# Side-chain replacements in a minibinder against phage antitermination protein Q

Target, phage antitermination protein Q (possibly one domain of it): MNAINTNKTMDWSKYTIDGWLEQFGAWCETLRMKGGDLPDGLHINQIYWLMREAGMKMPKGKSYIRCNIDDYEADQVQALLRSLMNSDNTDFITKFALICLIKNKVENKGLGMVAKETNQSKAQAAIMVSCARFYIAGHDKRLKN

Starting binder, 63 residues: FLRLLKRALLRAIAEAQRRYQEMIEQGDEEEREEARREAEAMGEEAERTLEALERLMEEERRR

Folding the sequences together gives this model.
């Protein structure tokens, strides 16, 4: 339940934007491997919903990234993603760009696979991923590139 | 579609640049120097990304 416990302080400087997304993906994968589901009605379901809107494909490939973040840090990254995807300032193209970035960094998929799953050229997918990163950088100044 | 993407990209770049300017103006000396380096790196990436998008737009016009 409660993701914004004031007993901890988030050090956003610990990773870049890409690093935080990769760590969040590793955190999600660690929970999946332990056979546990994420809490009901929560952050991973939001990501699945976004993947469906982007033209759903089955996740593929080996993804192993050592998870170095705790549950609080993961909750903060999820809250950031949810805020970005639900903001009225985030138009449809920017949401699509964010989905490309999520596939690339959270799901640990190469740009070729992102392009295939979103029916884009690899060059266009790369531009979409960069656009999403710029959008995040302008949205939350505590994140670094 | 690509024209809308360019508009979104330019807007995102401008907002990010504005945020770095605020950090440069408000931080201590170490924070300001780091923000300047990050802003410079972001500017270089933005130029490459815009060039890549312009190439895609040119390719689409040839079709």
């Amino acid at each position: 339940m409660n993701a914004i416990n004031t007993n901890k302080t988030m050090d956003w400087s610990k990773y870049t934007i890409d690093g935080w997304l990769e760590q969040f993906g590793a955190w999600c994968e660690t929970l999946r491997m332990k056979g546990g589901d994420l809490p009901d009605g929560l952050h991973i379901n939001q990501i699945y919903w976004l993947m469906r809107e982007a033209g759903m494909k089955m996740p593929k490939g080996k993804s192993y990234i050592r998870c170095n973040i705790d549950d609080y840090e993961a909750d903060q990254v999820q809250a950031l993603l949810r805020s970005l995807m639900n903001s009225d300032n985030t138009d449809f193209i920017t949401k699509f760009a964010l989905i490309c970035l999520i596939k690339n960094k959270v799901e640990n998929k190469g740009l070729g696979m992102v392009a295939k799953e979103t029916n884009q050229s690899k060059a266009q997918a790369a531009i979409m991923v960069s656009c999403a990163r710029f959008y995040i950088a302008g949205h939350d100044k505590r994140l670094k590139n | 579609f690509l024209r809308l993407l360019k508009r979104a990209l330019l807007r995102a770049i401008a907002e990010a640049q504005r945020r770095y300017q605020e950090m440069i103006e408000q931080g201590d000396e170490e924070e300001r120097e780091e923000a300047r380096r990050e802003a410079e790196a972001m500017g270089e990436e933005a130029e490459r990304t815009l060039e890549a998008l312009e190439r895609l737009m040119e390719e689409e016009r040839r079709r």

The site was mostly helical. Target I93, I127, M128, C131, F134 and Y135 formed a largely nonpolar surface, bordered by polar residues including N89, D91, R133, K141 and K144. The binder laid two helices against it.

All structures here were modeled, so every effect on binding is a prediction, not a measurement. Each round made replacements in the best binder so far, the incumbent, and was compared with it.

## 1. L5N

Binder L5, in the first helix, rested on target I93, I127 and M128. With asparagine there, the design ranked far worse, and no reliable pose emerged. This short, polar side chain probably could neither cover the nonpolar patch nor reach hydrogen-bonding partners beyond it.

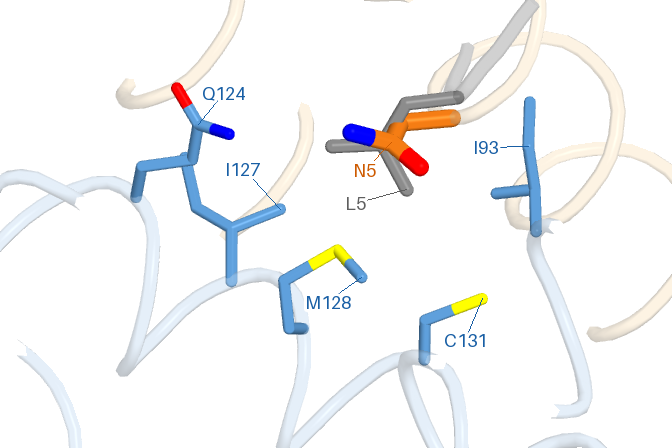
L5N laid onto the earlier design's pose near target I93, I127 and M128, with the old side chain gray, the new one orange and target residues blue. These views use one predicted model apiece and draw its polar contacts as dashes; only those that persist from model to model count as bonds in the text.

## 2. L9M and Y20D

In the first helix, L9 contacted target C131 and F134, while Y20 only grazed target N145. The pair ranked far worse and left the binder's placement uncertain. Methionine may have fitted less neatly, or aspartate, a poor helix former, may have unsettled the binder; the two effects could not be separated.

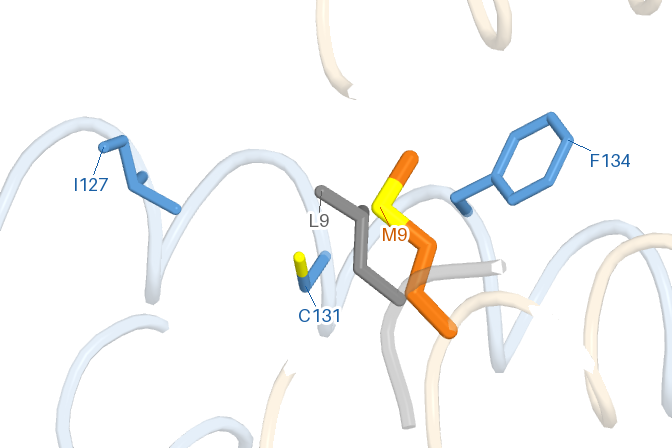
L9M near target I127, C131 and F134.

## 3. A52I

A52, in the second helix, sat against target I127. Isoleucine left the ranking about the same. It touched that same residue while binder L56 lost contact with it, so the added bulk may simply have traded one contact for another.

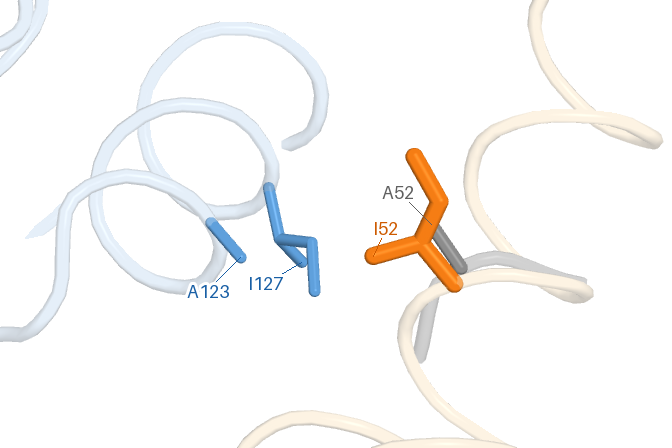
A52I beside target A123 and I127.

## 4. E38D

E38, also in the second helix, leaned on target K144. Shortening it to aspartate made no real difference to the ranking. D38 had no lasting contact with the target, suggesting that the glutamate had contributed little.

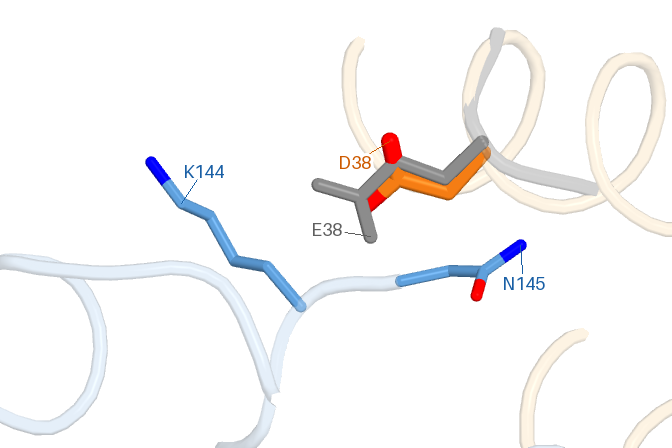
E38D near target K144 and N145.

## 5. E45Y and L53Y

E45 formed a salt bridge with target R133 and lay against F134, while binder L53 touched target I127. The double tyrosine variant ranked about level, so the starting design remained the incumbent.

Y45 hydrogen-bonded to target S130 and R133 and kept the F134 contact, but Y53 only brushed I127. Binder T49 also lost target I127, and L56 lost A123. Gains and losses may have canceled.

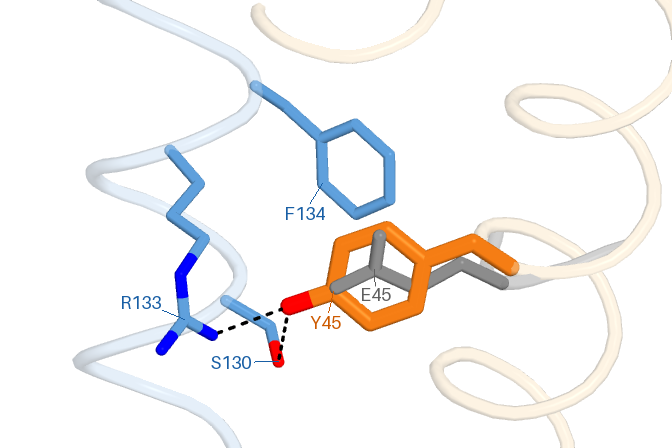
E45Y with target S130, R133 and F134.

## 6. E15M and E38Q

E15, in the first helix, scarcely reached target G138, and E38 rested on target K144. This variant ranked better and became the incumbent, carrying both replacements forward.

M15 settled against target Y135 and G138. Q38 kept K144 and added a hydrogen bond to the backbone of target N145. Methionine plausibly suited the aromatic surface, and glutamine's amide can donate a hydrogen bond where glutamate cannot, but neither could be credited alone. Binder R11 also gained a hydrogen bond to the target N89 backbone.

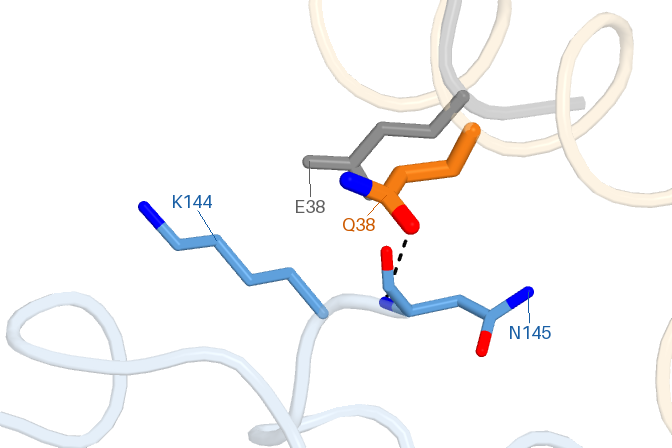
E38Q beside target K144 and N145.

## 7. Q26N

Binder Q26, in the first helix, had no persistent contact with the target. The ranking was essentially unchanged by asparagine, which also stayed clear. One amide for another away from the interface probably mattered little.

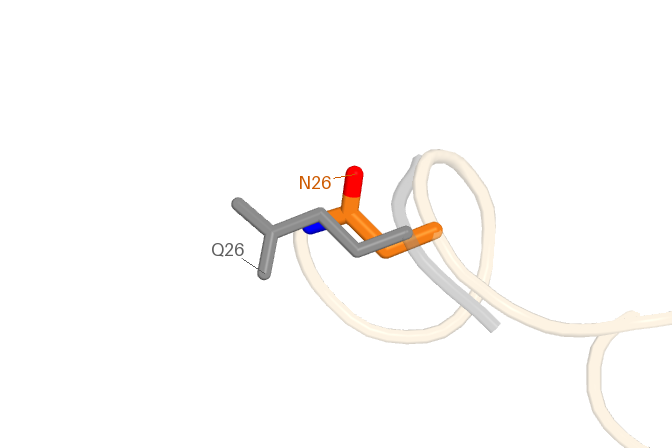
Q26N, with no target residue close enough to be drawn.

## 8. A16S

A16, in the first helix, touched target A137. The serine variant ranked about even with the incumbent and was not kept. Its hydroxyl bonded to the target F134 backbone in place of the A137 contact, perhaps only repaying the cost of taking a polar group out of water.

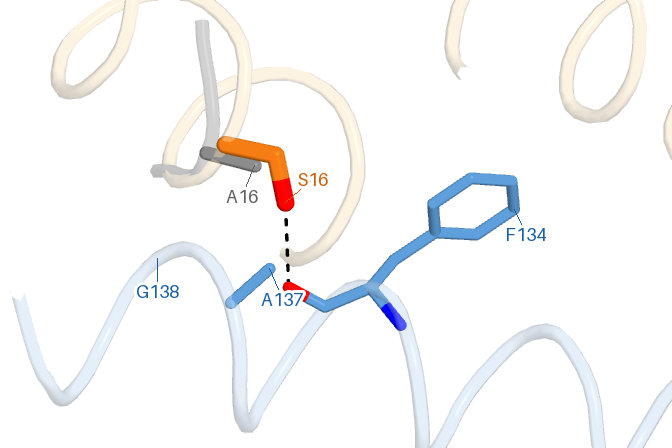
A16S near target F134, A137 and G138.

## 9. R19A

In the incumbent, binder R19 lay against target K141. Trimming it to alanine gave a design that ranked better, and this became the new incumbent.

A19 still touched K141, so new contacts did not explain the gain. Removing a positive charge beside a lysine may have eased repulsion, and alanine also favors a helix.

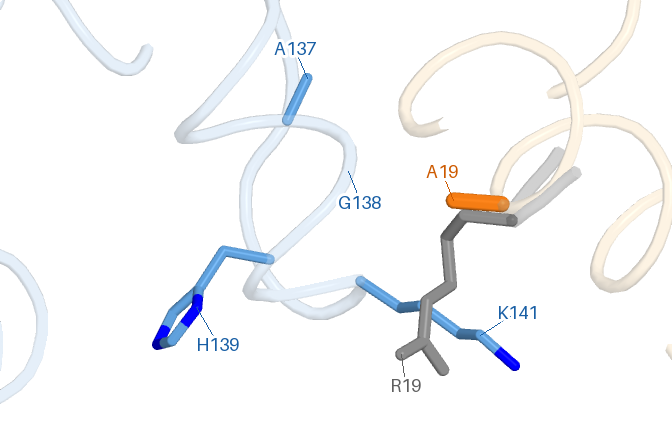
R19A near target A137, G138, H139 and K141.

## 10. R11I

R11, in the first helix, now hydrogen-bonded to target N89 and T94 and formed a salt bridge with D91. With isoleucine, the design ranked worse. I11 held no regular contact with the target, probably because a short hydrocarbon could supply neither the reach nor the charge and hydrogen-bond donors that this polar cluster suited.

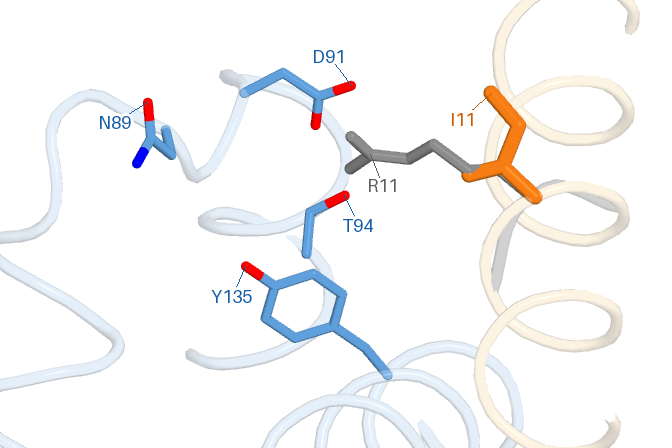
R11I facing target N89, D91, T94 and Y135.

## 11. R11E and E45K

Both replacements reversed a charge. Binder R11 engaged target N89, D91 and T94, while E45 paired with target R133, hydrogen-bonded to S130 and N145, and touched F134. The combination ranked worse.

E11 put a negative charge near target D91, and K45 retained only the F134 contact. Both salt bridges were gone. Round 10 suggested that losing R11 could suffice, leaving the cost of K45 unknown.

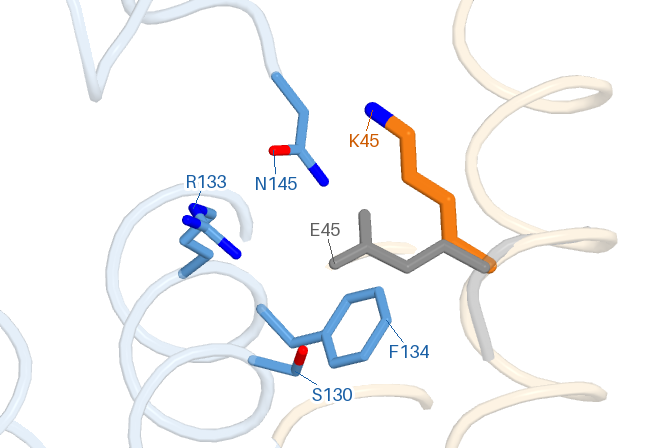
E45K with target S130, R133, F134 and N145.

## 12. F1M

F1, at the binder's N-terminus ahead of the first helix, contacted target I93, F96 and Q124. Methionine ranked better and took over as the incumbent.

M1 only skimmed target I93, Q124 and M128, although binder L2 now reached Q124. The contacts offered no clear explanation; possibly the slimmer side chain let the end of the helix settle more comfortably.

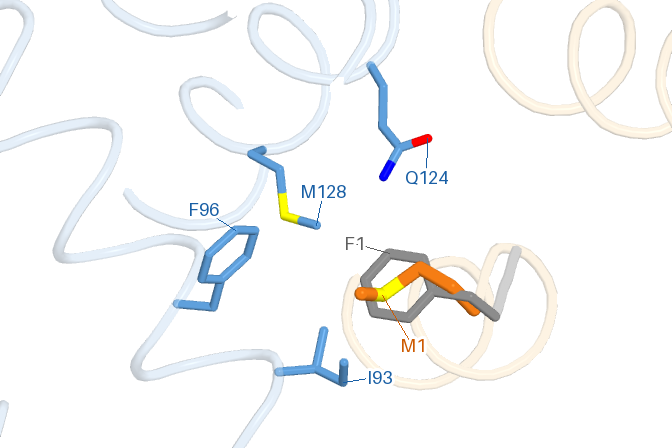
F1M near target I93, F96, Q124 and M128.

## 13. A8F

Binder A8, in the first helix, faced target I93 and touched it. The phenylalanine variant ranked worse.

F8 reached target I93, T94, A97, C131 and Y135, but binder L2 lost Q124 and R11 lost its bond to the N89 backbone. The ring may have wedged the helix out of position, offsetting its broader contact.

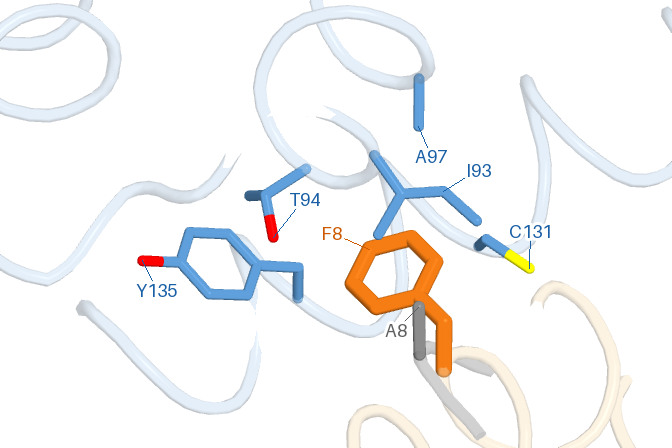
A8F among target I93, T94, A97, C131 and Y135.

## 14. L2M and L9M

L2 rested on target Q124, and L9 on target C131 and F134. Turning both first-helix leucines into methionines produced a design that ranked worse.

Both kept their partners, and M9 added target I127, so lost contacts were not the explanation. Flexible methionines may have cost more to hold in place. L9M had also featured in round 2, which cast suspicion on it, but it was never tried alone.

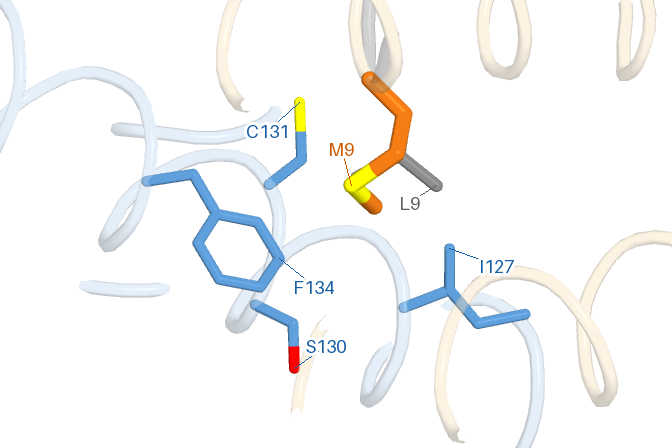
L9M beside target I127, S130, C131 and F134.

## 15. L5Q

By now binder L5 contacted target I127 and M128. Glutamine ranked about the same, and leucine stayed.

Q5 still lay against M128 and hydrogen-bonded to target Q120 and Q124. Being longer than the asparagine of round 1, it could apparently bring its amide to polar partners, compensating for the lost I127 contact. The rest of the binder had also changed since that round.

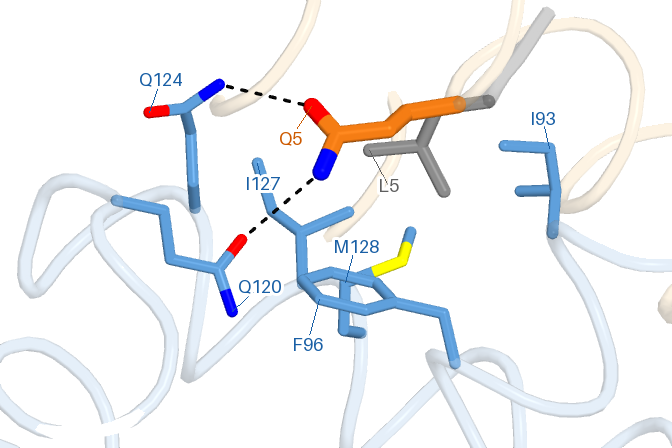
L5Q near target Q120, Q124, I127 and M128.

## 16. M15E and Q38E

Binder M15 covered target Y135 and G138, and Q38 touched target K144 and bonded to the N145 backbone. Restoring both original glutamates made the design rank worse.

E15 had only a marginal hold on Y135 and G138, while E38 kept K144 but lost the hydrogen bond. This supported the reading of round 6, again without showing which position mattered more.

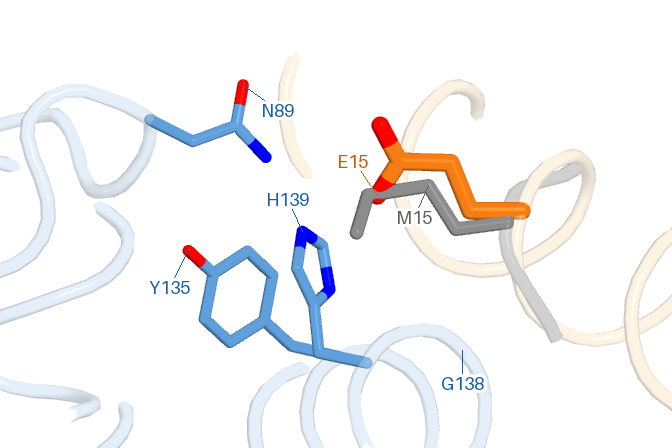
M15E near target N89, Y135, G138 and H139.

## The final design and what this target wants

The overall best was the round 12 design, carrying F1M, E15M, R19A and E38Q. It ranked far better than the start, with a confidently predicted interface.

Final binder: MLRLLKRALLRAIAMAQRAYQEMIEQGDEEEREEARRQAEAMGEEAERTLEALERLMEEERRR

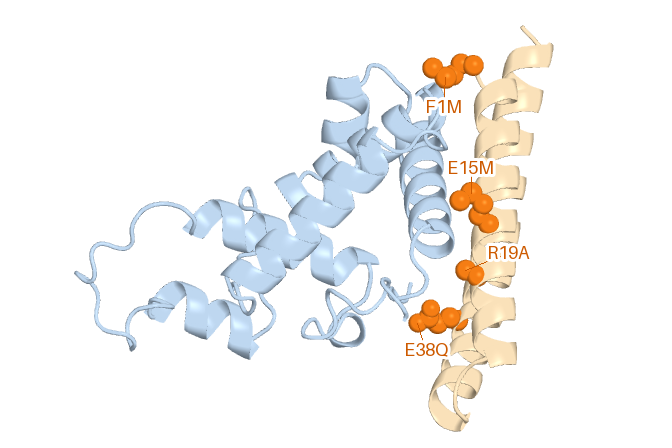
The whole final complex, with the target pale blue, the binder pale orange and side chains that differ from the start as orange spheres.

The predictions favored a closely fitted nonpolar center. Binder L9, A12, I13, A16, M42 and A46 gathered around target F134, while L5, T49, A52, L53 and L56 lined I127, and L4 and A8 met I93. Most of these were never varied, so their importance was inferred from the models. Position 8 did better small, leucine remained the safer choice at 9, and position 5 accepted leucine or a glutamine able to reach polar neighbors.

At the edges, the predictions favored arginine at 11 for target N89, D91 and T94, and alanine over arginine at 19 beside K141. They preferred methionine to phenylalanine at 1, and supported M15 and Q38 as a pair, reaching target Y135 and the N145 backbone. E45 complemented target R133, though a variant with tyrosine there held level.

The modeled results argued against asparagine at 5, a bulky ring at 8, giving up R11, and probably placing like charges beside target D91 or K141. Extra contacts alone did not reliably improve predicted binding.